# Side chains at the interface of a nanobody and a WXG100 protein

The starting design is a 118-residue nanobody (VHH) that sits against the helices of a bacterial protein, a WXG100 family type VII secretion target. All the structures and binding outcomes here are computed predictions, and none has been measured.

Target sequence: MAKASVDPAELRHFARDLTRFNSDLEALMAGLQSRLKELERTWTDQEQKRFAQEFELTVKTLRRFLDSSAQHATFLAKKARHIEDYLQQR

Starting nanobody: QWQLVESGGGLVQAGGSLRLSCTASGFTISTKLVGWYRQTAGNEREWVAFISPGGSSVYADSVKGRFTISRDNAKNTVYLQMNSLKPEDTAVYYCATQEPPSWQPDSWGQGTPVTVSS

This is the structural model for those sequences.
Amino acid sequence: MAKASVDPAELRHFARDLTRFNSDLEALMAGLQSRLKELERTWTDQEQKRFAQEFELTVKTLRRFLDSSAQHATFLAKKARHIEDYLQQR
Amino acid sequence: QWQLVESGGGLVQAGGSLRLSCTASGFTISTKLVGWYRQTAGNEREWVAFISPGGSSVYADSVKGRFTISRDNAKNTVYLQMNSLKPEDTAVYYCATQEPPSWQPDSWGQGTPVTVSS
Repeated sequence: MAKASVDPAELRHFARDLTRFNSDLEALMAGLQSRLKELERTWTDQEQKRFAQEFELTVKTLRRFLDSSAQHATFLAKKARHIEDYLQQR
Repeated sequence: QWQLVESGGGLVQAGGSLRLSCTASGFTISTKLVGWYRQTAGNEREWVAFISPGGSSVYADSVKGRFTISRDNAKNTVYLQMNSLKPEDTAVYYCATQEPPSWQPDSWGQGTPVTVSS
């Protein structure tokens, strides 16, 4: 059969899950950065400096992930809409 | 001019509840990561809760299960519902917006004082 094998409702469901995951990650990262700032009031040695540098790189990587993931969620929602539009033309 | 106005603070007995409001004027609060913070005299501000533009929330351990952050976009307002209040919750409460990637405040309110008596 040449018809699409994916249910557009399933695509929408995953797009919503991904969007919720991205939203949760953004909030969790903000919380961790605040907790780290509080910890740094009393943790000030060379290990702290190295950890803070590595943590900053991790945040940068996660920001890139969030940007890419938002594009993926948009793509999935758009694909679901195109499939629904095609099916309604009948 | 861009402003955040906190309200809803006051004096309450331990075990009681208050709801704080943070209303934005001059900008749209729903596009921002918004946080509640609190501060006692002589100490640095500590975070309490964040709500993301998508509506996800996180809480400091000291308030988890007792406080709830929420947003009403039509009113351009973020709320902090504070239940089961303890004397340790006594502080001036501030709301602020933050922006990635730094998650540092880019706008602050005046603060609203909360006193919890034993």

Numbering runs sequentially along each chain, without an antibody scheme. The binder's CDR2 follows one target helix, with S52 and S56 forming hydrogen bonds around target S23 and D24, and V58 and F50 covering the target from A27 to S34. Framework residue W47 rests on target G31 and S34, while binder E44 and R45 reach target R41. In CDR1, L33 meets target E26, and in CDR3, P100 and W103 touch target R63 and M29, respectively.

Each step is made on, and compared with, the parent sequence, meaning the best design so far.

## CDR2 and its neighbours along the target helix

Step 1 combines P53->H and V58->G. Binder P53 only grazes target E26, whereas V58 lies against target A27 and L28. Predicted affinity decreases, and the nanobody has no reliable placement. Glycine removes a hydrophobic contact and both substitutions could loosen the backbone, so either may be responsible.

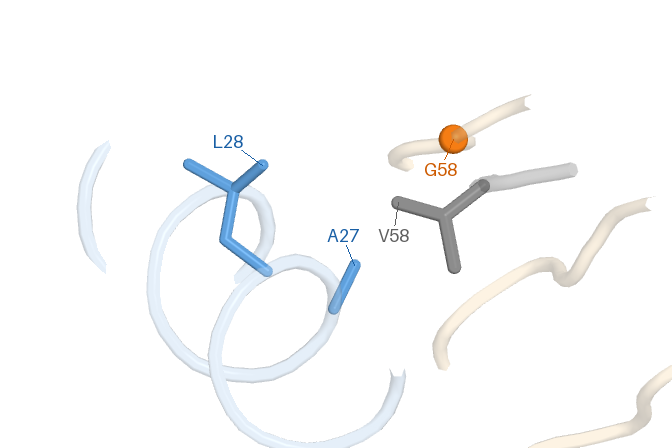
V58->G beside target A27 and L28, with the old side chain in gray, the new residue in orange and the target's residues in blue. These views use one predicted model apiece and draw its polar contacts as dashes; only those that persist from model to model count as bonds in the text.

Step 2 makes S56->N. This serine nestles against target S23 and D24, hydrogen-bonding to both. The modelled interface deteriorates, leaving no dependable pose to inspect. Asparagine is also polar, but its longer amide probably cannot reproduce the close geometry of a serine hydroxyl.

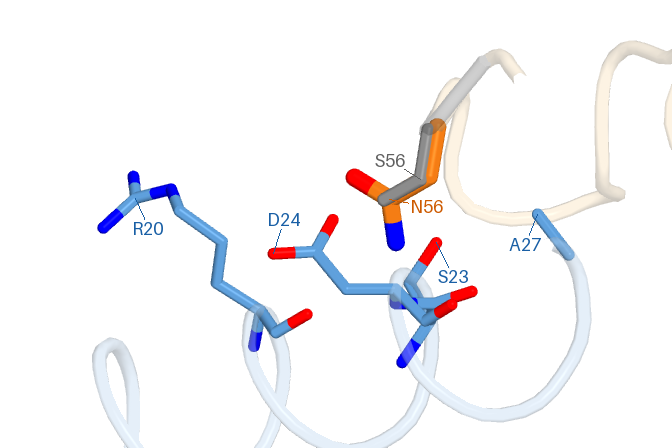
S56->N, laid onto the parent's pose, with target R20, S23, D24 and A27.

In step 3, V58->Y puts an aromatic ring where valine touches target A27 and L28. Predicted affinity decreases, and the binding arrangement becomes uncertain. A plausible reading is that the binder runs too close to the helix here to fit a tyrosine.

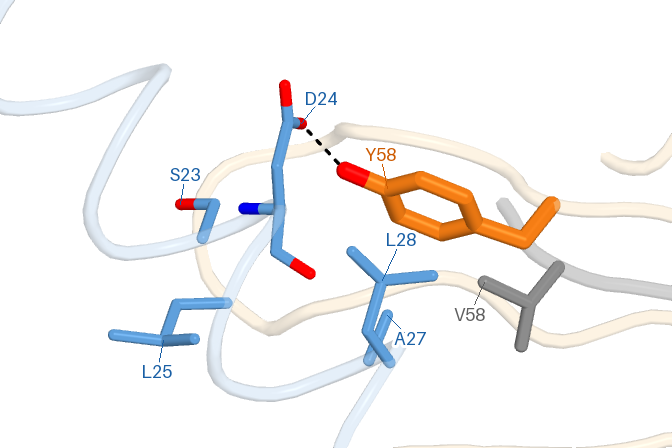
V58->Y near target S23, D24, A27 and L28.

Step 4 is F50->H, at the ring that covers target A30, G31 and S34. The modelled interface deteriorates, with no trustworthy contacts for the histidine. Those small target residues offer a shallow surface, which a broad nonpolar ring probably covers better than a smaller, polar one.

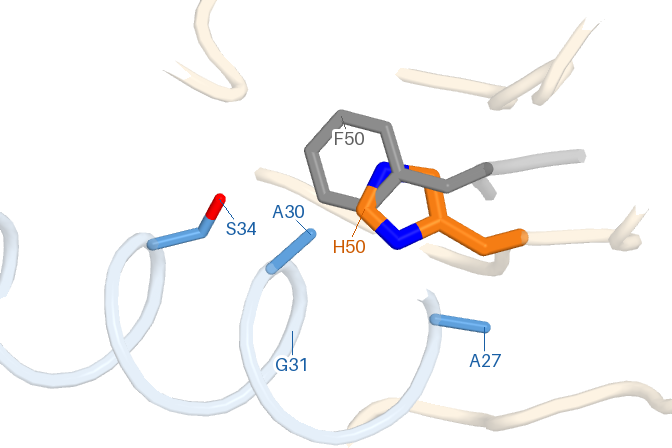
F50->H facing target A27, A30, G31 and S34.

Step 5 returns to the valine over target A27 and L28 with V58->W. The result is a decrease in predicted affinity and an unsettled pose. Tryptophan offers plenty of hydrophobic surface, so this result and the tyrosine together suggest a limit on size.

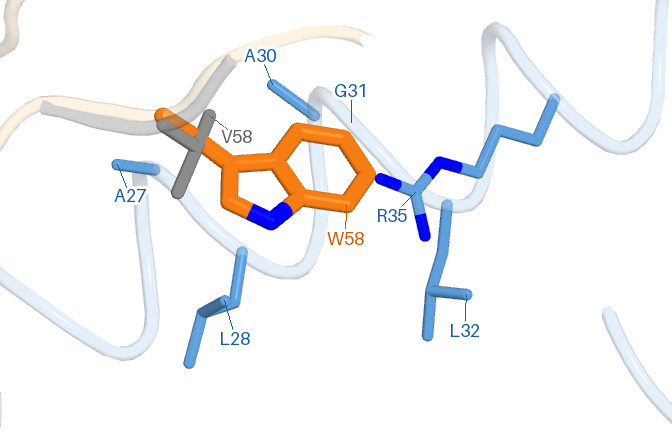
V58->W, overlaid on the parent's pose, near target A27, L28, G31 and R35.

Step 6 moves to CDR3, where W103->K replaces a tryptophan that leans on target M29. Predicted affinity is essentially unchanged, and the substitution is not kept. Lysine finds no lasting partner on the target, which suggests that the tryptophan contributes little in this parent sequence.

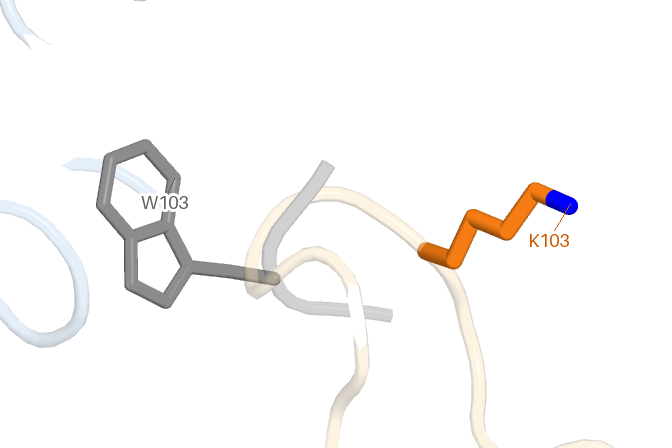
W103->K, with the old binder laid onto the new pose and no target residue near enough to draw.

Step 7 pairs F50->Y, over target A30, G31 and S34, with P101->D, at a proline that has no consistent target contact. The modelled interface deteriorates, and the variant cannot be placed with confidence. Burying a hydroxyl could be costly, as could adding charge and flexibility to CDR3, but this pair does not separate the effects.

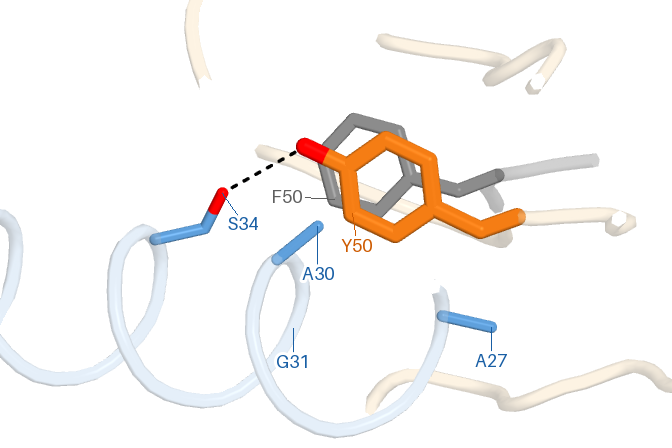
F50->Y alongside target A27, A30, G31 and S34.

In step 8, F50->M alone changes the side chain on that same A30, G31 and S34 patch. Predicted affinity decreases, with no well-defined complex. Methionine remains nonpolar, so the flat, rigid shape of phenylalanine seems to matter as well as its hydrophobicity.

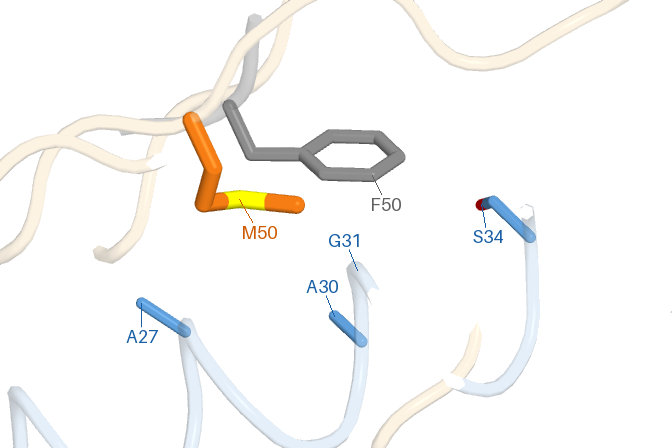
F50->M with target A27, A30, G31 and S34.

Step 9 brings together S52->L and G54->S. Binder S52 hydrogen-bonds to target S23, which G54 only brushes. Here the modelled interface deteriorates, and the new contacts cannot be read reliably. Leucine gives up the hydroxyl and adds bulk, while losing glycine may strain the turn, and either could account for the result.

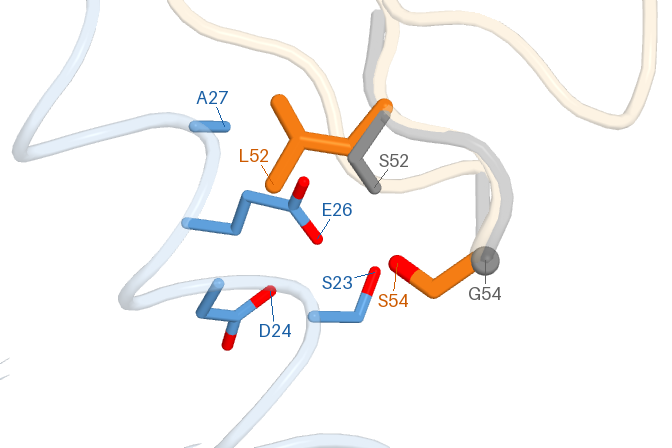
S52->L and G54->S, placed on the parent's pose, with target S23, D24, E26 and A27.

Step 10 makes S56->W and S102->T. The first serine bonds to target S23 and D24, and the second has no regular partner. Predicted affinity decreases and the pose is doubtful. A large indole in a snug polar site is the likelier cause, though it is not tested alone. The starting design remains the parent sequence.

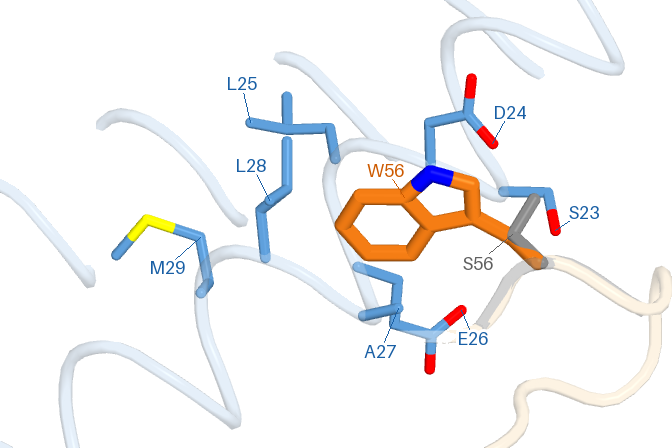
S56->W, laid onto the parent's pose, beside target residues S23 through M29.

## CDR3 near target K37

Step 11 introduces Q104->D at a glutamine with no persistent target contact. The modelled interface improves. The aspartate forms a salt bridge with target K37, and this added charge pair probably helps hold CDR3 against the helix. D104 is carried forward in the parent sequence.

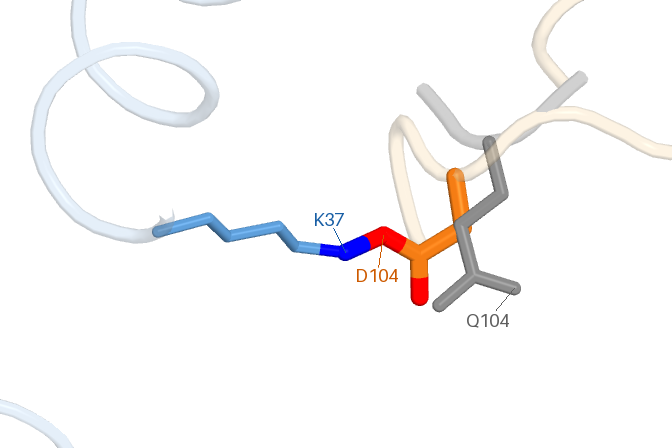
Q104->D and target K37.

Step 12, D104->E, lengthens the acid paired with target K37 by a methylene group. Predicted affinity holds about level. Glutamate makes the same salt bridge, suggesting that charge matters more than exact reach when the partner is a flexible lysine. The parent sequence keeps D104.

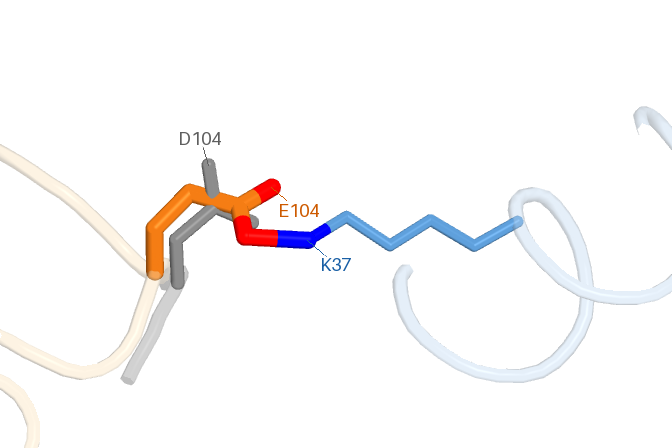
D104->E next to target K37.

## The loops around target S23 to E26

Step 13 tries S56->D at the serine hydrogen-bonded to target S23 and D24. The modelled interface deteriorates, and no convincing pose emerges. Repulsion from target D24 may contribute, but the asparagine and tryptophan variants also fare worse, so the broader inference is that this site needs serine's small size and bonding geometry.

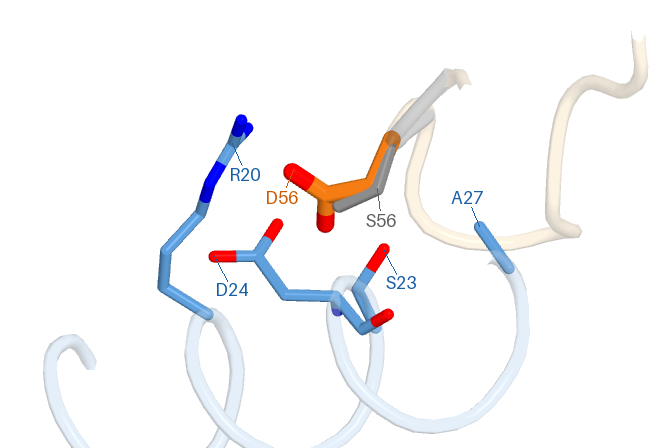
S56->D, superimposed on the parent's pose, with target R20, S23, D24 and A27.

Step 14 combines L33->R with W103->K. In the current parent sequence, binder L33 touches target E26 and A30, and W103 lies against target E26, M29, A30, Q33 and V59. Predicted affinity decreases sharply, and the binder's position is unresolved. It is tempting to blame arginine, since W103->K is neutral in step 6. However, the tryptophan is more extensively packed in this background, so losing either hydrophobic side chain could matter.

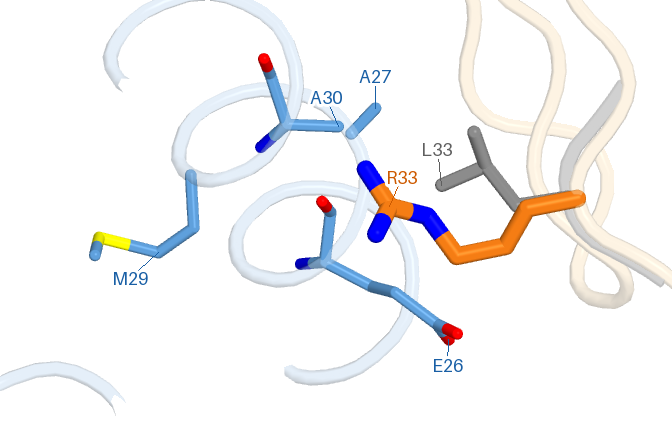
L33->R, laid onto the parent's pose, among target E26, A27, M29 and A30.

In step 15, P53->T replaces a proline that now rests on target E26. Predicted affinity increases. T53 hydrogen-bonds to that glutamate through both its backbone and its side chain, and binder S52 gains contact with target A27. Proline has neither a backbone NH nor a hydroxyl, so supplying donors to the acid is a likely explanation. T53 joins the parent sequence.

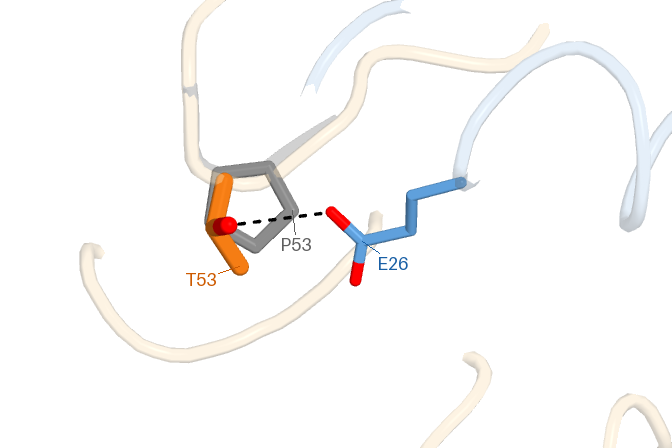
P53->T beside target E26.

Step 16 makes G54->T next door, where glycine only skims target S23 and E26. The modelled interface deteriorates severely, without a credible pose. Such light contacts do not explain so large a loss. The turn may need glycine's backbone freedom or lack room for a side chain, and either would also fit the serine variant in step 9.

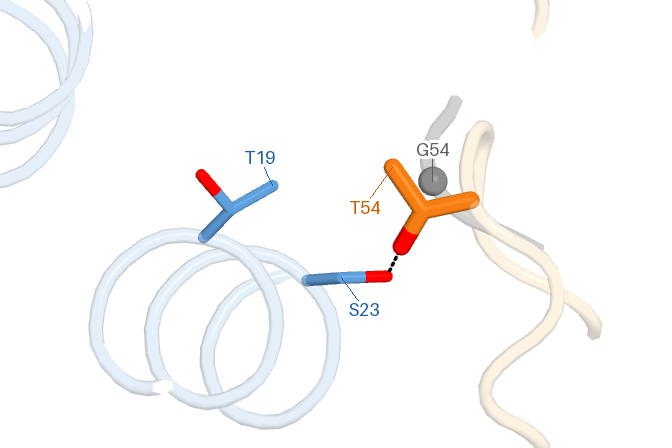
G54->T with target T19 and S23.

## CDR2 and CDR3 across the helical face

Step 17 pairs T53->R with P101->L. The threonine hydrogen-bonds to target E26, and the proline, in this parent sequence, touches target R63. The modelled interface improves greatly, and both substitutions are kept.

R53 retains the backbone hydrogen bond to target E26, packs against it and adds a salt bridge. L101 settles among target M29, V59, L62, R63 and L66, while its backbone hydrogen-bonds to target Q33 and R63. The rest of CDR3 adjusts: P100 moves from target R63 to E26, the S102 backbone bonds to target Q33, and W103 gains target L36 while giving up its contact with A30 and its hydrogen bond to Q33. Both the charge pairing and the filling of a largely hydrophobic groove plausibly help, but their shares cannot be told apart.

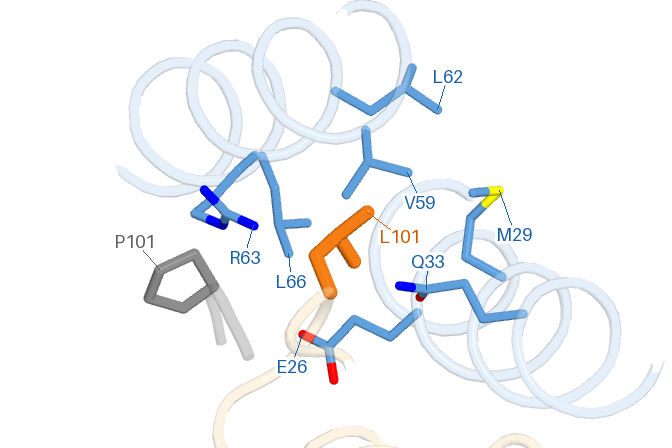
P101->L, with the old binder laid onto the new pose, among target M29, Q33, V59, L62, R63 and L66.

Step 18 applies F50->M to this parent sequence, in which phenylalanine still covers target A30, G31 and S34. Predicted affinity decreases, so F50 stays. This time the pose is readable, and methionine touches only target A30. Binder L33 loses target A30, W47 loses its hydrogen bond to target E38, and D61 loses its salt bridge with target R35, although the binder's R45 backbone gains a bond to target R41. The ring appears to help seat the surrounding surface as well as cover its own patch.

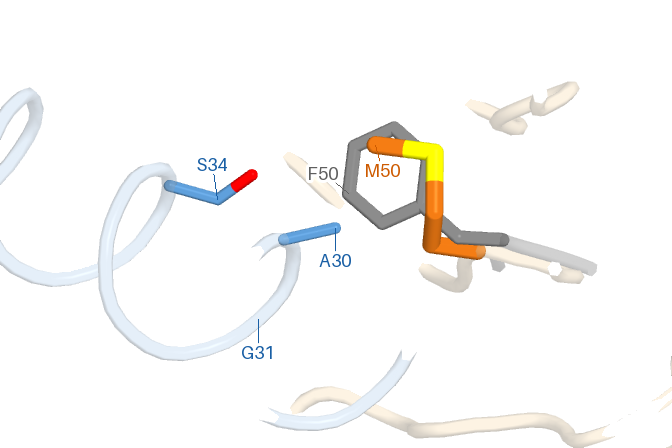
F50->M against target A30, G31 and S34.

## The interface as a whole

The best design overall comes from step 17 and differs from the start by P53->R, P101->L and Q104->D. Its interface is confidently modelled and greatly improved over the starting one.

Final nanobody: QWQLVESGGGLVQAGGSLRLSCTASGFTISTKLVGWYRQTAGNEREWVAFISRGGSSVYADSVKGRFTISRDNAKNTVYLQMNSLKPEDTAVYYCATQEPLSWDPDSWGQGTPVTVSS

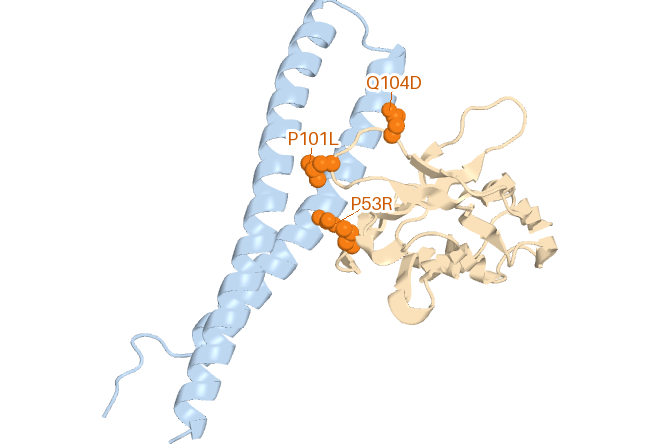
The whole final complex, with the target in pale blue, the binder in pale orange and the side chains that differ from the start as orange spheres.

Along the target helix from S23 to S34, the predictions favor a close fit: small hydroxyl side chains at binder positions 52 and 56, glycine at 54, a compact hydrophobic residue at 58 and phenylalanine at 50. Binder L33 and W47 flank this strip, and D61 pairs with target R35. Target E26 suits a hydrogen-bond donor at binder position 53, with arginine in the best design, while target K37 suits either acid at 104. In CDR3, the best model places leucine at 101 in the groove around target M29, V59, L62 and L66, and tryptophan at 103 against target Q33, L36, K37 and F55. The support for R53 and L101 applies to them as a pair.

The predictions disfavor large aromatics at binder position 58, longer or acidic side chains at 56, an added side chain at 54, histidine or methionine at 50, and positive charges at 33 and 103 together. They favor preserving the snug CDR2 surface, matching the target's charges at its edges, and letting CDR3 supply hydrophobic bulk between the helices.